# Mutating a nanobody against a DUF4440 protein

The nanobody covers a largely hydrophobic patch of its target, a DUF4440 domain-containing protein. A helix lines one side, beta strands supply aromatic and aliphatic side chains beside it, and loops add polar groups at the rim. All structures and effects on binding described here come from a prediction model, so they are plausible estimates and not measurements.

Target sequence: MNADEKAVADVLNQYEAALNASSTRAVMLLYADDGVFMPQHFQSSVGAEAIRSAYDIVFDAIQLTVKFAVQEIRQLSPDWVVARTNSAGSVKIHATGESKAEANQELFLFQKVAGTWKIARYAFSTTNPAAV

Starting nanobody: EVQLQASGGGLVQAGGSLRLSCAASRSSFKFYNPGWYRQAPGKQRELVASITTAGITNYPDSVKGRFAISRDNAENTVYLQMNSLKPEDTAVYYCNTRLIGDVEFWGQGTQVTVSS

The predicted pose of the binder on its target:
Amino acid sequence: MNADEKAVADVLNQYEAALNASSTRAVMLLYADDGVFMPQHFQSSVGAEAIRSAYDIVFDAIQLTVKFAVQEIRQLSPDWVVARTNSAGSVKIHATGESKAEANQELFLFQKVAGTWKIARYAFSTTNPAAV
Amino acid sequence: EVQLQASGGGLVQAGGSLRLSCAASRSSFKFYNPGWYRQAPGKQRELVASITTAGITNYPDSVKGRFAISRDNAENTVYLQMNSLKPEDTAVYYCNTRLIGDVEFWGQGTQVTVSS
Repeated sequence: MNADEKAVADVLNQYEAALNASSTRAVMLLYADDGVFMPQHFQSSVGAEAIRSAYDIVFDAIQLTVKFAVQEIRQLSPDWVVARTNSAGSVKIHATGESKAEANQELFLFQKVAGTWKIARYAFSTTNPAAV
Repeated sequence: EVQLQASGGGLVQAGGSLRLSCAASRSSFKFYNPGWYRQAPGKQRELVASITTAGITNYPDSVKGRFAISRDNAENTVYLQMNSLKPEDTAVYYCNTRLIGDVEFWGQGTQVTVSS
């Protein structure tokens, strides 16, 4: 990995830590101001206000305990890097205290903004078997 | 935090109609995918309607064409219009909603009884 790809790997580590800390503030530091969050089964959250609202709702409802495994980091241009990951872990529901397994595959598009790598686009889909 | 309250159940004659509503105590329903389920005595709970944030609906064959789900994001409410009701539709009806990550939240049920 070149220096930019190593810097993106560090952002992915920070994203994992932000999710596990339920910290919307930490997540928002990693997104570009015009970023897009594209969760499975939901319309995209476009821009900082929409993204903040989505993560606030998620962290109010659940506690994530997840580990990201980088599958691929590839620089496409001086200011653009794509990353592909798998994640696995658990979700604890605050209201009930119940926990369930969670697993996803993720696609990240990173943009270099003022010398710092930011999440420009993030989409994920489950790798769990389909529910009935 | 998430509280779902289903209402609008009751007794109705076969061929009649009911409209169920489910209110959520939250400011933005657009991050949730609601649905309606029912459970008759001695049976498994089954889906009867779901709607996505994009407005895409899904129904099992047993109710398709008779039931219609809709949502009002301004009121944080989802509705189930039930037409041409049959005695087989008698059940406790539950609303649920799903958050990002397939996390489900359930409301208390409302009884629907369809007399012949």

Residues are numbered sequentially along each chain, without an antibody numbering scheme. Initially, the binder's CDR1 lies against the helix around target Ile57 and reaches target His41 and Phe42. CDR2 meets target Gln43, while CDR3 extends over the strands. Each trial modifies the current lead, and its mutations are kept only if the prediction improves.

## CDR3 and the hydrophobic patch

Trial 1, I100V, gives a poorer predicted binder than the starting design. Binder Ile100 nestles against target Phe37, Pro39, Phe42 and Val58. With valine, one carbon smaller, the nanobody cannot be placed reliably, which suggests that this site needs filling. Ile100 stays.

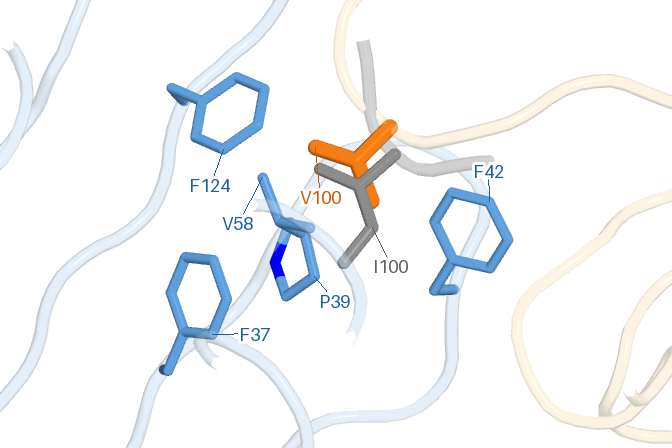
I100V beside target Phe37, Pro39, Phe42 and Val58, with the old side chain gray, the new one orange and target residues blue. Each close-up shows one of several predicted models, with close polar atoms joined by dashes; the text counts only contacts that most of the models share.

Trial 2, G101Y, is predicted to stabilize the complex and becomes the current lead. Glycine only grazes target Glu102, whereas tyrosine contacts target Val58, Ile62, Leu64, Glu102 and Phe124, and its backbone hydrogen-bonds to target Lys100. The ring probably fills vacant hydrophobic space between helix and strands. Elsewhere, binder Glu1 gains a backbone hydrogen bond to target Asp60, and binder Phe105 meets target Ile93.

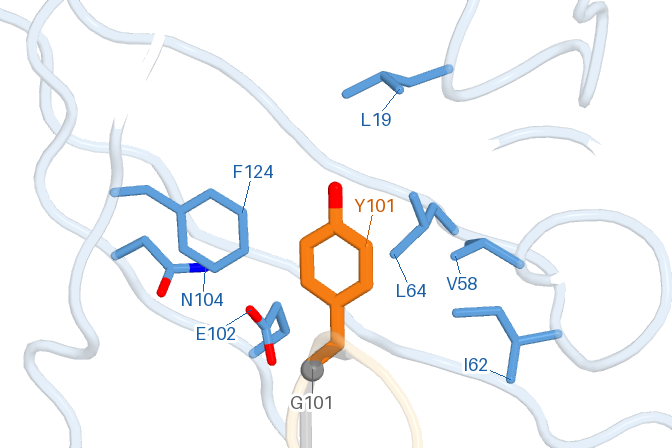
G101Y among target Val58, Ile62, Leu64, Glu102 and Phe124.

Trial 3 combines Y32F, A54G and Y101N, and is expected to be a much weaker binder. In the current lead, these positions touch target Ile57, Gln43 and the patch around Leu64, respectively; the variant has no dependable binding geometry. Replacing the ring at 101 with a small amide is a plausible cause, but the three effects cannot be separated. None is kept.

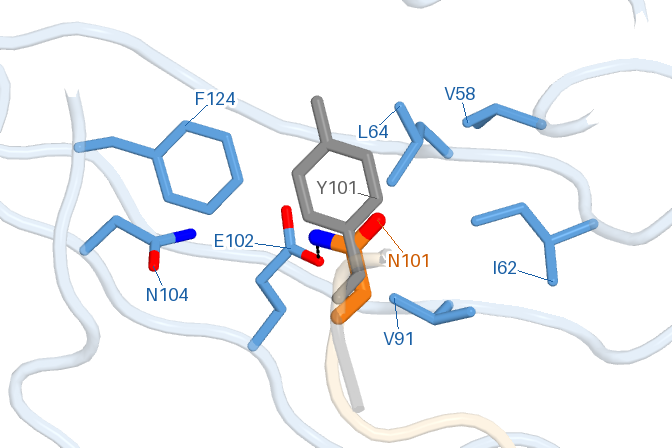
Y101N with target Val58, Ile62, Leu64 and Phe124.

## CDR1 and CDR2 along the rim and helix

Trial 4, T53Q in CDR2, is superior by the score and is carried forward. In the current lead, binder Thr53 rests on target Phe42. Glutamine keeps that contact, lies against target Gln43 and hydrogen-bonds to its backbone. The longer polar side chain seems better able to reach this loop.

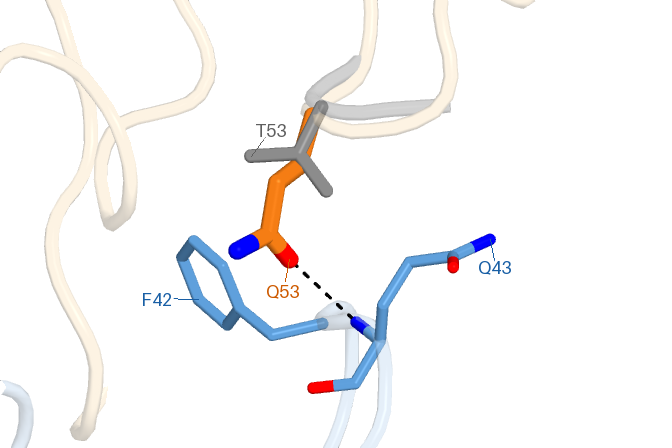
T53Q next to target Phe42 and Gln43.

Trial 5, F31Y in CDR1, leaves predicted binding about the same. Either ring contacts Ser53, Ala54 and Ile57 on the target helix, while binder Gln53 loses its packing against target Gln43. The added hydroxyl brings no evident advantage, and the current lead stands.

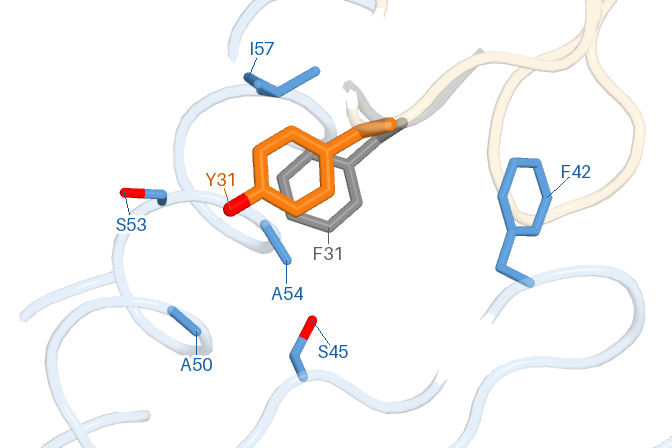
F31Y against target Ser53, Ala54 and Ile57.

Trial 6, F29L, yields a better predicted binder and is adopted. Neither residue makes a lasting contact with the target, so contacts do not explain the gain. An effect on the shape of CDR1 is possible.

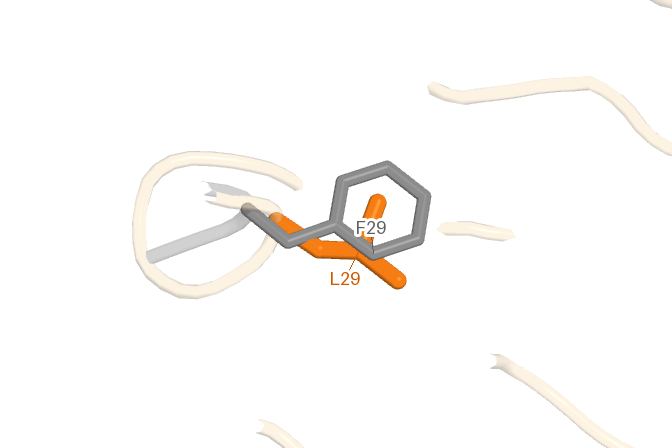
F29L, with no target residue near enough to draw.

Trial 7, S28T, is inferior by the score and is dropped. Binder Ser28 has no persistent target contact, and threonine merely brushes target Ile57 and Asp60. Its branched side chain may suit the loop less well, though the contacts give no clear reason.

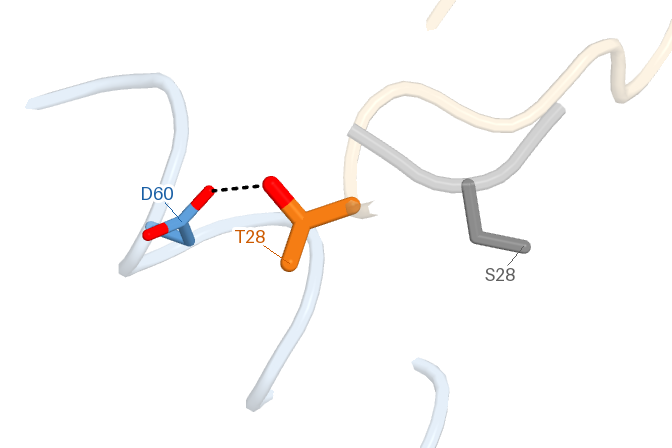
S28T near target Asp60, with the old binder superimposed on the new pose.

Trial 8 joins F31Y, T52S and N58K, and is expected to be a stronger binder. All three enter the current lead. Binder Tyr31 touches target Ser53 and Ile57 but no longer Ala54, while CDR2 positions 52 and 58 lack consistent contacts before and after. Binder Leu99 gains contact with target Ile57, and binder Ala54 loosens from target Gln43. F31Y alone was neutral in an earlier background, so the gain may involve the other mutations or the combination.

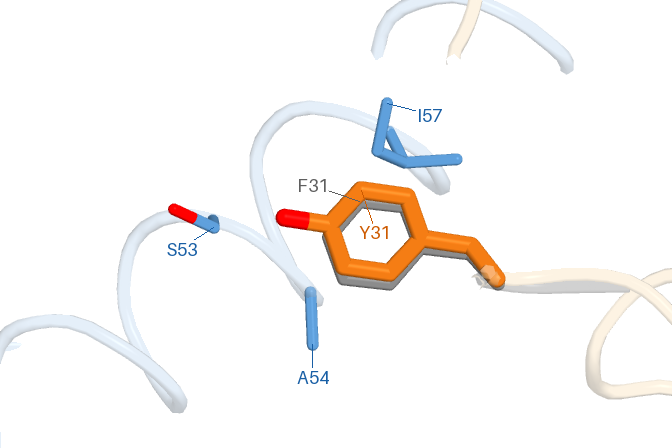
F31Y alongside target Ser53, Ala54 and Ile57.

## CDR3 beside target Lys100

Trial 9, D102P, is predicted to destabilize the complex greatly. The backbone of binder Asp102 hydrogen-bonds to target Lys100, whereas proline only skims target Lys100 and Glu102. Binder Tyr101 loses its own bond to Lys100 too, although binder Ala54 regains target Gln43. Proline lacks an amide hydrogen and restricts backbone angles, which probably disrupts both bonds. Asp102 stays.

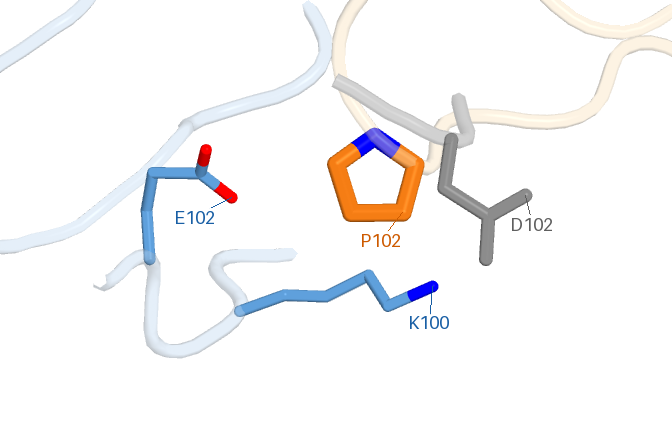
D102P beside target Lys100 and Glu102.

Trial 10, with A54P, I100F and D102N, produces a poorer predicted binder and is discarded. Binder Pro54 sits more firmly on target Gln43 than alanine does, Phe100 adds target Ala54 to isoleucine's contacts, and Asn102 retains the backbone bond. Binder Leu99 and Phe105 also gain target Val58 and Ala61, respectively. More contacts need not mean a better fit: phenylalanine might crowd its site, but the proline or the lost charge could equally be responsible.

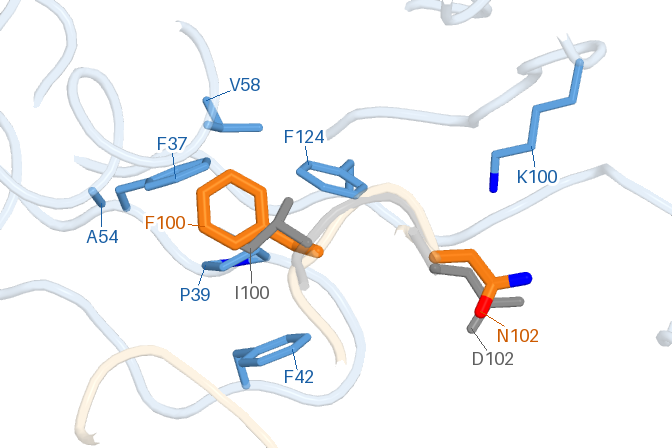
I100F and D102N with target Phe37, Phe42, Ala54, Lys100 and Phe124.

Trial 11, D102E, is essentially level by the score. Glutamate preserves the charge and the backbone bond to target Lys100, and adds a hydrogen bond to target His41. That bond may only repay the cost of ordering a longer side chain. The current lead keeps aspartate.

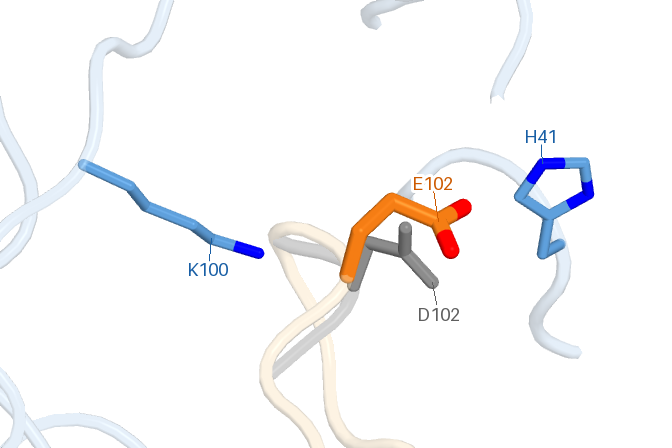
D102E with target His41 and Lys100.

## Around target Ile57 and Phe42

Trial 12, S27I, is expected to weaken binding and is not retained. Binder Ser27 lightly touches target Ile57, but isoleucine finds no stable partner. Binder Glu1 loses its backbone bond to target Asp60, and binder Tyr31 loses target Ser53, suggesting that the bulkier residue shifts its neighbors.

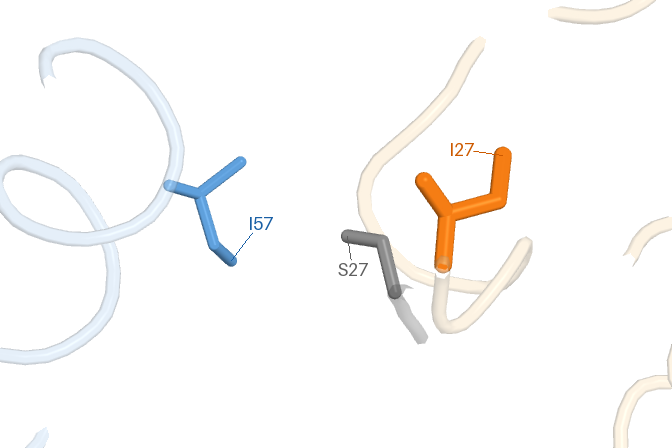
S27I near target Ile57.

Trial 13, L99T in CDR3, is inferior by the score. Leucine leans on target Ile57, while threonine makes only glancing contact with target Phe42, Ile57 and Ala61. Binder Phe105 picks up target Ala61, but this apparently cannot replace leucine's hydrophobic reach. Leu99 remains.

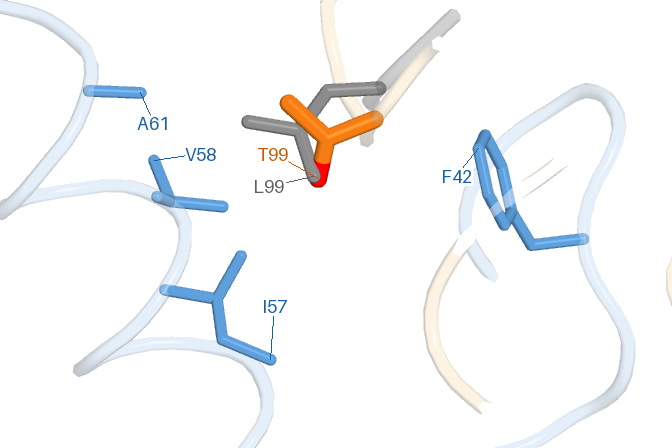
L99T among target Phe42, Ile57, Val58 and Ala61.

Trial 14, Y32V, gives a far poorer predicted binder and is set aside. Tyrosine covers target Ile57; valine loses that contact and scarcely reaches target Phe42. Binder Ile100 also loses target Phe37, while binder Phe105 gains target Ala61. The large ring may therefore help position CDR3 as well as contact the helix.

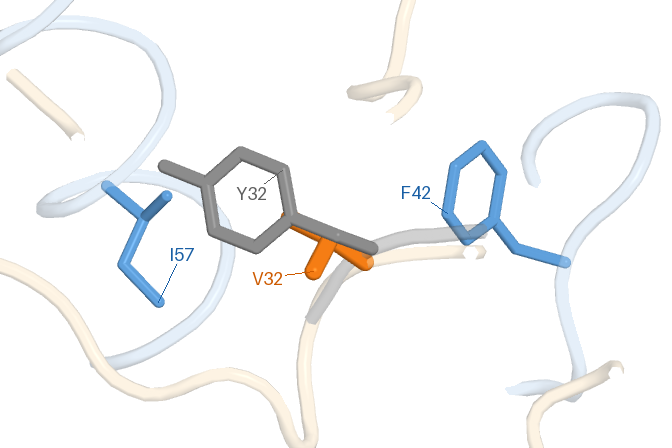
Y32V with target Phe42 and Ile57.

Trial 15 combines Y31F, N33S and Q53T, and is predicted to destabilize the complex. Binder Phe31 regains target Ala54. Binder Ser33 keeps target Phe42 but lacks asparagine's hydrogen bond to the target His41 backbone. Binder Thr53 still bonds to the target Gln43 backbone but no longer packs against that residue, which binder Ala54 now does. Binder Ile100 loses target Phe124. The shorter polar side chains may fit the rim less well, though no single mutation can be blamed, and none is kept.

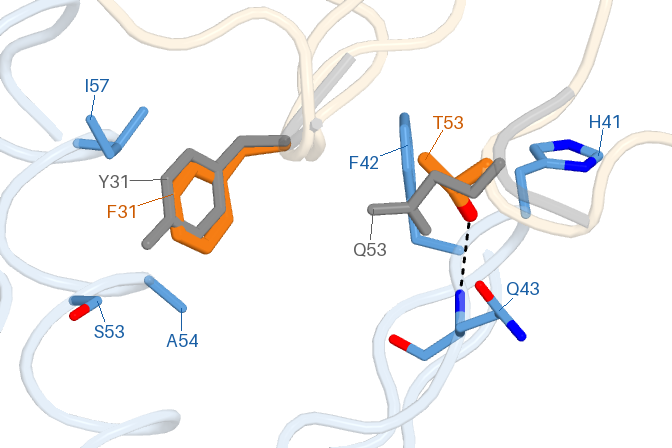
Y31F and Q53T with target His41, Phe42, Gln43, Ser53, Ala54 and Ile57.

## The assembled interface

The best design is the lead from trial 8, carrying F29L, F31Y, T52S, T53Q, N58K and G101Y. It is a far better predicted binder than the starting nanobody, and its interface is modelled with confidence.

Final nanobody: EVQLQASGGGLVQAGGSLRLSCAASRSSLKYYNPGWYRQAPGKQRELVASISQAGITKYPDSVKGRFAISRDNAENTVYLQMNSLKPEDTAVYYCNTRLIYDVEFWGQGTQVTVSS

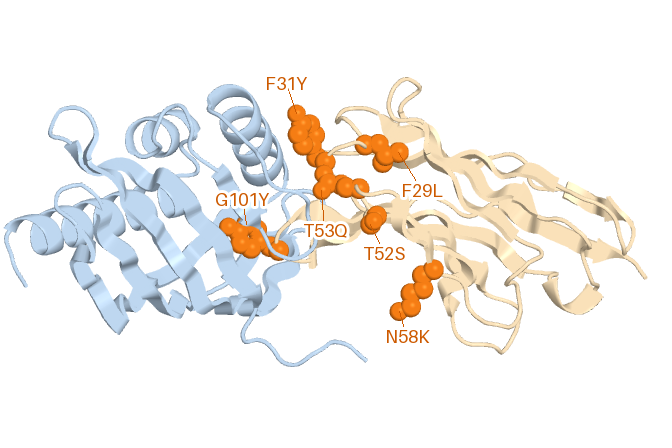
The final complex, with the target pale blue, the binder pale orange and side chains that differ from the start as orange spheres.

The predictions favor a hydrophobic CDR3 with closely matched side chains: leucine at 99 against the helix, isoleucine at 100 among the target's phenylalanines, and tyrosine at 101 between helix and strands. Position 102 accepts aspartate or glutamate, with a backbone free to bond to target Lys100. Binder Val103 and Glu1 also contact the target, but are untested.

Around this core, the predictions favor aromatic rings at binder positions 31 and 32 over target Ile57, and amides at 33 and 53 that reach the backbone of target His41 and Gln43. Away from direct contact, they prefer leucine to phenylalanine at 29. They disfavor the beta-branched replacements tried at 27 and 28, smaller side chains at 99 and 100, and especially valine at 32 or proline at 102.